# A nanobody against the strand face of a HicB-like antitoxin

A protein surface built from β-strands poses a problem of mixed chemistry: a partner must cover nonpolar side chains while satisfying the charges and backbone groups among them. The target here was a HicB-like antitoxin domain-containing protein from Furfurilactobacillus, at a site where strands meet a loop and helical residues. All structures and binding effects below are computed estimates, and only experiments could confirm them.

Target sequence: MQSMANRSVEYYMGLSYQVIIKSVEEAGSQRYFTLSIPELTGLAVAADSISAGIKELADAKKRWFQTNLQLNRPIPEPQADPDDTPRAM

Starting nanobody: QVQLQESGGGLVQAGGSLRLSCAASGSISGIISLGWYRQAPGKLRELVAAISITRYTTYADSVKGRFTISRDNAKNTVYLQMNSLKAEDTAVYYCNARVAGVFGSEDYWGQGTQVTVSS

Predicted complex (target, then binder):
């Protein structure tokens, strides 16, 4: 997948990437969640609730695009299926 | 990529106190836990204390009641307050971050800071 030189952060923020959500139990019955977007290499967040994780992922995603555009790295676009909804796993 | 920068090690008298700091930078949104390990010459690296994103703390039995781990989320910095220090606390102390990834977690380590407790 090839990014275009003049696409903006706003353009990519409007695309529908698949999100993986994992619930992880720790010692002492502590639970946290990890949220990641596999197509965006290295983008993962951790939070103590899914709602907090969604907010943190949105912020981290924006920064990921800003950094990669600034460094002229290719940014993959999601599979072209505009009717898909984000999925949790 | 997470980078960890330790500070606060040194020489201290037995019975004294020392505070270690570890600043985390880079892809910090994925940090699941921050903590401290130590390694004395000829021994295996051992967990000293860790604090999770749910604020759950874990301590080695040998340091309970004497050491306190804490985190400043605004600065992405973890601290280890070491009170009532003993000769057996002498070691290189390593900051550790466990970081979320797509297929599991990864550990990141600082360079280590020497703590030497003299009698």
């Amino acid at each position: 997948m090839q990014s275009m030189a003049n696409r903006s952060v706003e353009y990519y923020m409007g695309l529908s990437y698949q999100v993986i959500i994992k619930s992880v139990e720790e010692a002492g019955s502590q639970r946290y969640f990890t949220l990641s977007i596999p197509e965006l290499t290295g983008l993962a967040v951790a939070a103590d609730s899914i709602s907090a994780g969604i907010k943190e992922l949105a912020d981290a995603k924006k920064r990921w695009f800003q950094t990669n555009l600034q460094l002229n790295r290719p940014i993959p676009e999601p599979q072209a299926d505009p009717d898909d909804t984000p999925r949790a796993m | 990529q997470v980078q960890l920068q330790e500070s606060g090690g040194g020489l201290v008298q037995a019975g004294g106190s020392l505070r270690l700091s570890c600043a985390a930078s880079g892809s910090i949104s994925g940090i699941i836990s921050l903590g401290w390990y130590r390694q004395a010459p000829g021994k295996l690296r051992e967990l000293v204390a860790a604090i999770s994103i749910t604020r759950y703390t874990t301590y080695a039995d040998s340091v309970k009641g004497r050491f306190t781990i804490s985190r400043d989320n605004a600065k992405n910095t973890v601290y280890l307050q070491m009170n009532s220090l003993k000769a057996e606390d002498t070691a290189v102390y390593y900051c550790n971050a466990r970081v979320a990834g797509v297929f599991g977690s990864e550990d990141y380590w600082g360079q280590g800071t020497q703590v030497t407790v003299s009698s």

Residues are numbered sequentially along each chain, not by an antibody convention. Each variant was made from, and compared with, the best design so far, called the working design.

## p.Tyr56Pro

Binder Tyr56, in CDR2, lay against target Ala27 and Gln30. With proline there, the nanobody was predicted to bind far worse, and the edit was dropped. No reliable complex emerged. Proline removes the broad aromatic surface and constrains the backbone, and either change could have been responsible.

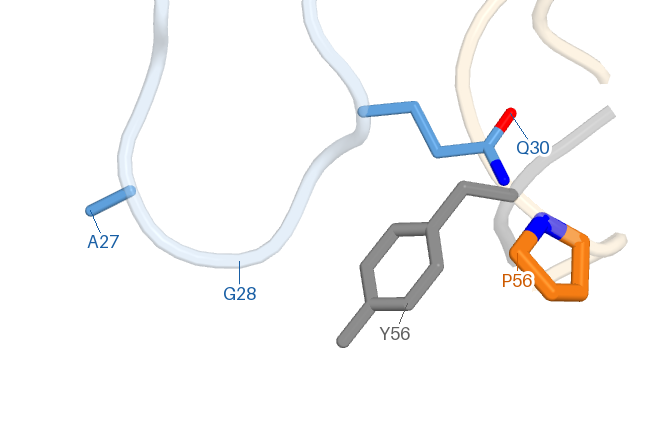
The p.Tyr56Pro edit near target Ala27, Gly28 and Gln30, with the old side chain gray, the new one orange and target residues blue. Throughout, dashed lines are the polar contacts of just the one model drawn; only those that persist from model to model count as bonds in the text.

## p.Gly30Tyr

In CDR1, binder Gly30 grazed the target strand at Ala44, Val45 and Ala46. Tyrosine was computed to be highly unfavorable and was rejected. The variant could not be placed with confidence, probably because a large ring had no room so close to the strand.

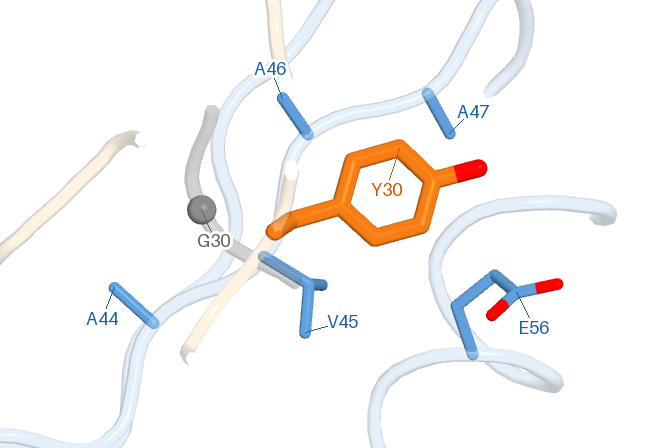
The p.Gly30Tyr edit beside target Ala44 to Ala47 and Glu56.

## p.Ala100Met

Binder Ala100, in CDR3, rested on target Thr34. The methionine variant was predicted to bind much worse, so alanine stayed. Its position on the target became uncertain, suggesting that a long side chain crowded a space suited to a methyl group.

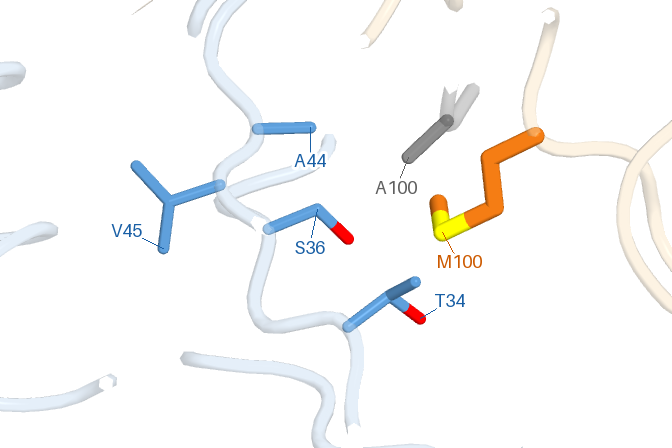
The p.Ala100Met edit with target Thr34, Ser36, Ala44 and Val45.

## p.Thr54Met

Binder Thr54, in CDR2, made only glancing contact with target Gln30, Arg31, Tyr32 and Asp48. Methionine was computed to be strongly unfavorable here and was discarded. No dependable binding geometry remained; a longer, nonpolar side chain may have fitted poorly among these largely polar neighbors.

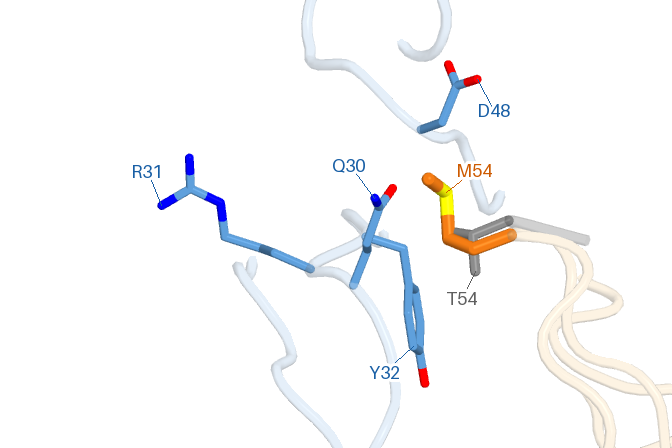
The p.Thr54Met edit among target Gln30, Arg31, Tyr32 and Asp48.

## p.Ser29Asp and p.Ala100Asp

Binder Ser29, in CDR1, shared a backbone-to-backbone hydrogen bond with target Ala46, while binder Ala100 met target Thr34. The double aspartate variant was predicted to bind far worse and was set aside. It gave no trustworthy complex. Burying a carboxylate is costly, and target Glu56 might have repelled binder Asp29, but the two edits could not be separated.

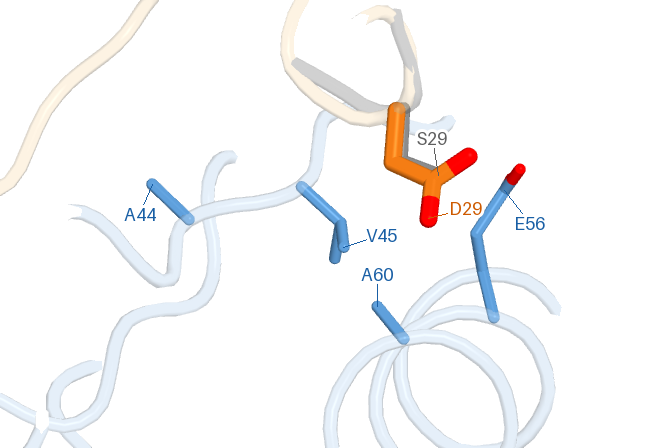
The p.Ser29Asp edit, laid onto the earlier design's pose, near target Ala44, Val45, Glu56 and Ala60.

## p.Arg55Lys

Binder Arg55, in CDR2, had no lasting contact with the target. Lysine left predicted binding essentially unchanged, and arginine was retained. Lysine found no steady partner either, although binder Tyr56 gained a contact with the target's Ser29. Exchanging positive residues outside the contact surface probably mattered little.

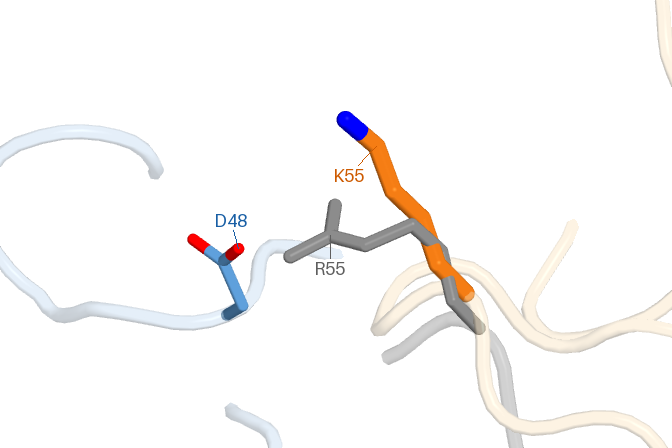
The p.Arg55Lys edit with target Asp48.

## p.Ser52His

Binder Ser52, also in CDR2, likewise lacked a steady target partner. The histidine variant was predicted to bind better and became the working design.

His52 hydrogen-bonded to target Glu26 and lay against target Tyr32. An imidazole offers both a hydrogen-bond donor and a flat ring, which plausibly suited this pairing of an acid and an aromatic beyond serine's reach. Elsewhere, binder Ser29 gained a hydrogen bond to target Arg63, while binder Ala100 and Val102 lost their contacts with target Thr34 and Pro38, respectively.

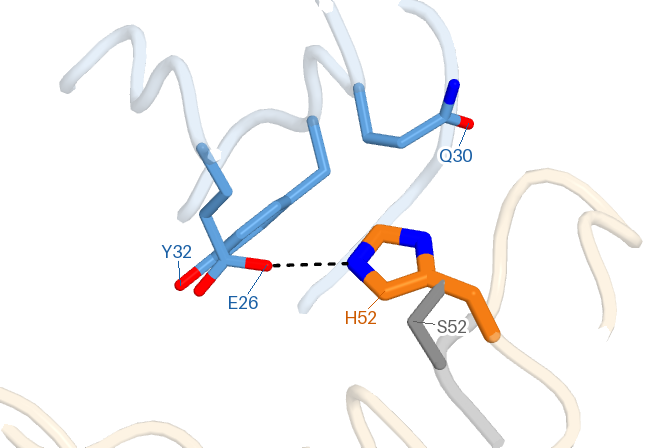
The p.Ser52His edit with target Glu26, Gln30 and Tyr32.

## p.Ile31Val

Binder Ile31, in CDR1, only brushed target Ala46. Shortening it to valine was computed to be neutral, and the edit was not adopted. Valine kept the same faint contact, so the missing methyl group had probably contributed little.

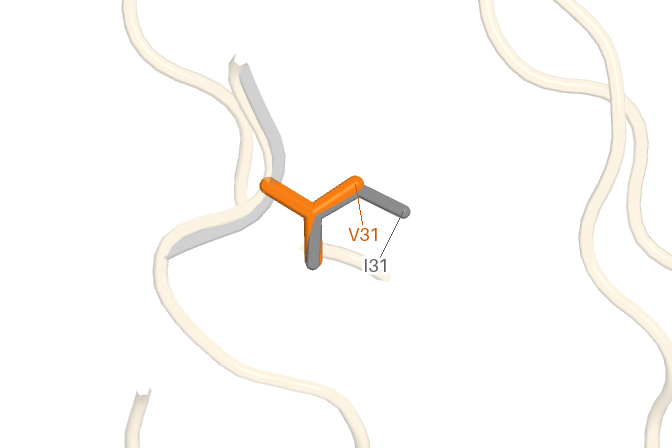
The p.Ile31Val edit, with no target residue close enough to be drawn.

## p.Ile53Val

Binder Ile53, in CDR2, sat against target Tyr32, Ala46 and Ala47. Valine was computed to be favorable and joined His52 in the working design. It kept the contacts with target Tyr32 and Ala47 but gave up Ala46. The contacts alone did not explain the gain; perhaps the smaller branched side chain settled with less strain.

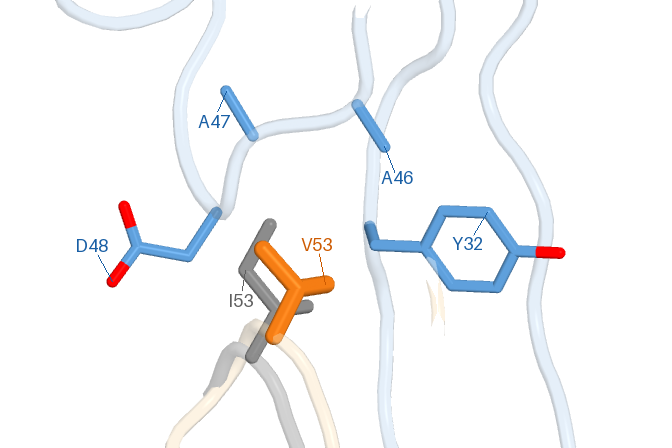
The p.Ile53Val edit with target Tyr32, Ala46, Ala47 and Asp48.

## p.Ile32Leu

Binder Ile32, in CDR1, pressed against target Tyr32. Its isomer leucine was predicted to bind far worse and was not kept. The complex was no longer well defined. Since only the branching had changed, side-chain shape appeared to matter here beyond hydrophobicity.

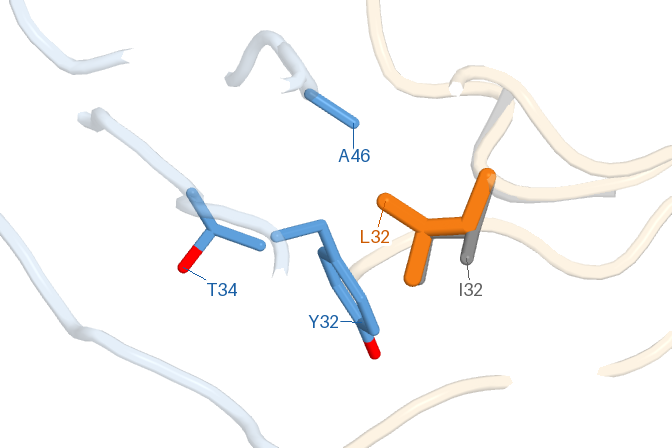
The p.Ile32Leu edit, laid onto the earlier design's pose, with target Tyr32, Thr34 and Ala46.

## p.Ile32Leu and p.Tyr56Phe

This variant combined leucine at binder Ile32, which contacted target Tyr32, with phenylalanine at binder Tyr56, which contacted target Gln30. The pair was computed to be very unfavorable and was dropped. Again no reliable placement was found. Leucine alone had done comparable harm, so the role of the binder's Tyr56 hydroxyl remained unknown.

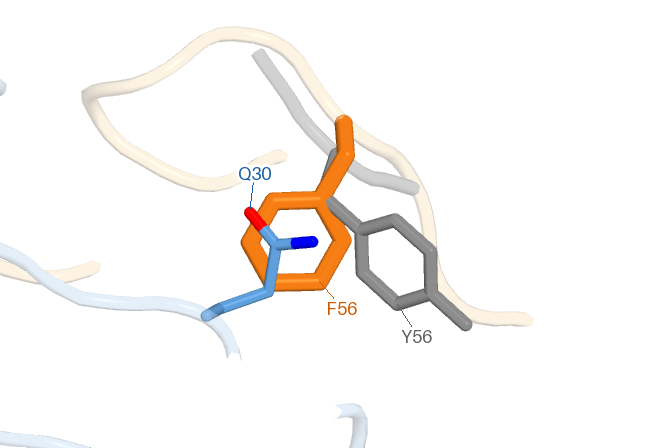
The p.Tyr56Phe edit, laid onto the earlier design's pose, beside target Gln30.

## p.Ser29Gln and p.His52Ile

Binder Ser29 now touched target Val45 and hydrogen-bonded to Arg63 and the Ala46 backbone; binder His52 engaged target Glu26 and Tyr32. With glutamine and isoleucine in their places, the nanobody was predicted to bind much worse, and both edits were rejected. Its binding geometry became uncertain. Isoleucine cannot donate a side-chain hydrogen bond, and glutamine may have been too long, but neither was tested alone.

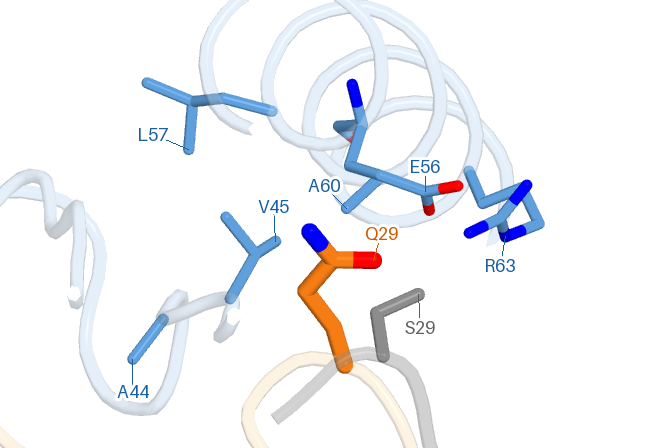
The p.Ser29Gln edit, laid onto the earlier design's pose, near target Val45, Glu56, Ala60 and Arg63.

## p.Ile32Val

Binder Ile32, the partner of target Tyr32, was next shortened to valine. This was computed to be unfavorable, so isoleucine remained. Valine still reached the ring. Keeping the β-branch may have preserved the arrangement that leucine disrupted, while losing a carbon left the fit less complete.

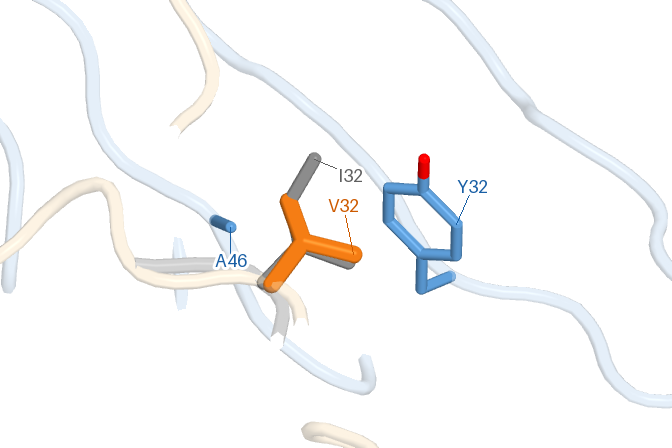
The p.Ile32Val edit with target Tyr32 and Ala46.

## p.Gly30Leu

Leucine replaced binder Gly30, which skimmed target Ala44 to Ala46. The variant was predicted to bind far worse and was abandoned. Like tyrosine, leucine yielded no convincing complex, consistent with too little clearance for bulk.

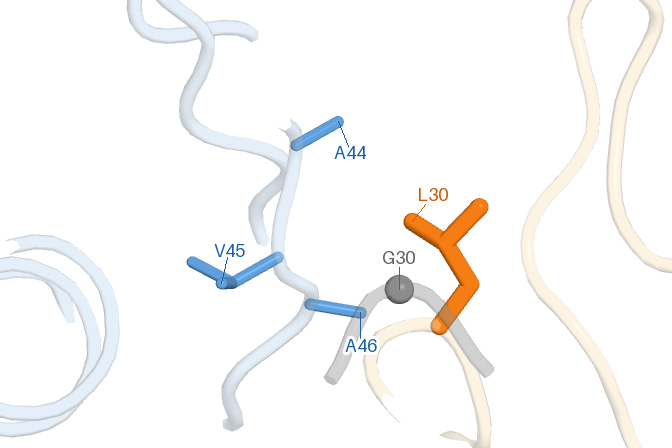
The p.Gly30Leu edit beside target Ala44, Val45 and Ala46.

## p.Val102Gln and p.Phe103Asn

In CDR3, binder Val102 formed a backbone hydrogen bond to target Lys22, which binder Phe103 lightly touched. Replacing both with amide residues was computed to be favorable, and the pair entered the working design.

Gln102 hydrogen-bonded to the backbone of target Ile37, Leu40 and Leu43 and rested against Gly42; Asn103 made no steady contact. A flexible side chain ending in both donor and acceptor groups is well suited to a loop's exposed peptide bonds. This offered a plausible explanation, though removing the phenylalanine could also have helped.

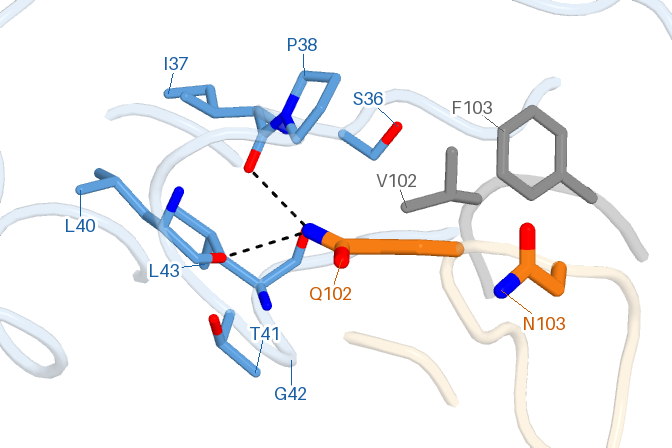
The p.Val102Gln and p.Phe103Asn edits beside target Ser36 to Pro38 and Leu40 to Leu43.

## p.Ile32Gly

Glycine removed the side chain with which binder Ile32 met target Tyr32. The edit was computed to be severely unfavorable and was discarded. No credible complex was obtained, presumably because the nonpolar contact vanished and the loop grew more flexible.

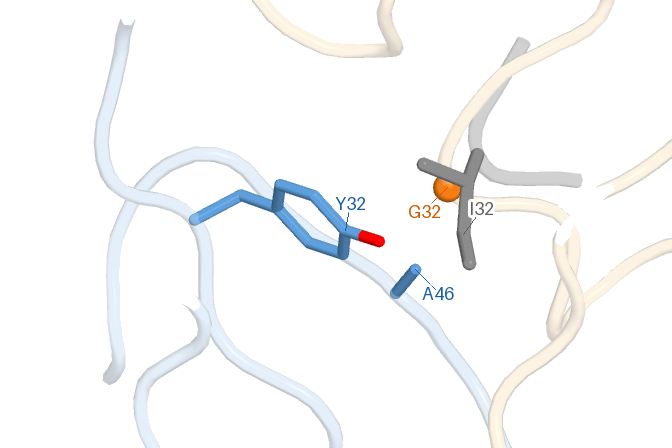
The p.Ile32Gly edit with target Tyr32 and Ala46.

## p.Gly30Ala and p.Ser105Thr

Binder Gly30 lay lightly along target Ala44 to Ala46, and binder Ser105, in CDR3, had no stable target contact. With alanine and threonine, the variant was predicted to bind about as well as the working design, which was left unchanged. Ala30 kept the light contacts and Thr105 grazed target Tyr32, while binder Ser29 lost its hydrogen bond to target Arg63. A methyl group apparently fitted at binder position 30, although opposing effects could have cancelled.

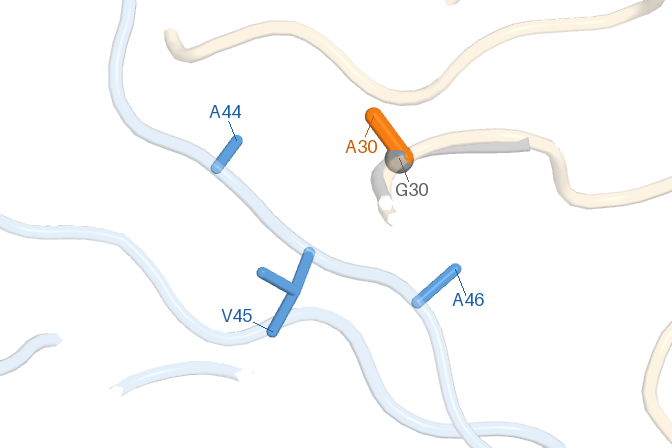
The p.Gly30Ala edit beside target Ala44, Val45 and Ala46.

## p.Gly30Ala and p.Gln102Val

Alanine again replaced binder Gly30 beside target Ala44 to Ala46, and valine replaced binder Gln102, which bonded to the target's loop backbone. This variant was predicted to bind worse and was not carried forward. Ala30 made the same faint contacts, but Val102 merely brushed target Lys22. Because alanine had seemed tolerable in the previous pairing, the lost glutamine hydrogen bonds were the likelier cause.

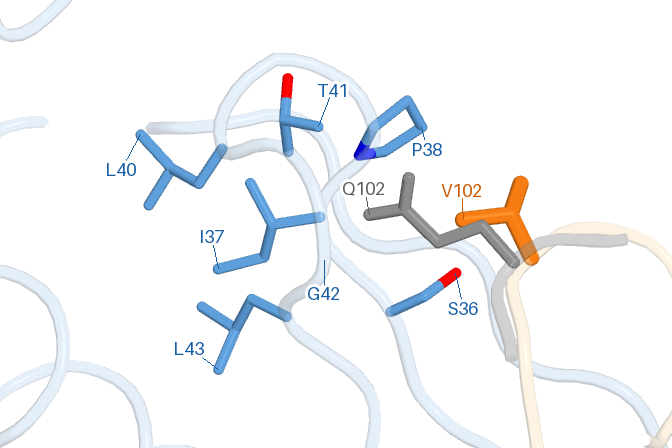
The p.Gln102Val edit beside target Ser36 to Pro38 and Leu40 to Leu43.

## The final design

The best design carried p.Ser52His, p.Ile53Val, p.Val102Gln and p.Phe103Asn. It was predicted to bind far better than the starting nanobody, with moderate confidence in the modelled interface.

Final nanobody: QVQLQESGGGLVQAGGSLRLSCAASGSISGIISLGWYRQAPGKLRELVAAIHVTRYTTYADSVKGRFTISRDNAKNTVYLQMNSLKAEDTAVYYCNARVAGQNGSEDYWGQGTQVTVSS

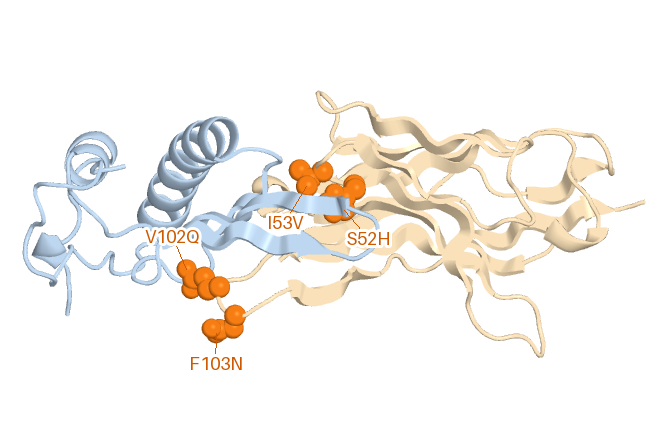
The whole final complex, with the target pale blue, the binder pale orange and side chains that differ from the start as orange spheres.

## What this target wants from a binder

The predictions favor surrounding target Tyr32 with closely fitted binder side chains: isoleucine at 32, histidine at 52 and valine at 53. Polar contacts frame this center. Target Glu26 takes a hydrogen bond from binder His52 and a salt bridge from the unedited Arg98. Binder Ser29 engages target Val45, the Ala46 backbone and Arg63, while binder Tyr56 covers target Gln30. Glutamine at binder position 102, favored together with Asn103, supplies an amide for the loop backbone at target Ile37, Leu40 and Leu43.

The predictions disfavor bulky residues at binder position 30, methionine at 54 or 100, proline at 56, paired aspartates at 29 and 100, and Gln29 combined with Ile52. Conservative edits appear tolerable at binder positions 31 and 55, but at 32 even leucine and valine were computed to be unfavorable.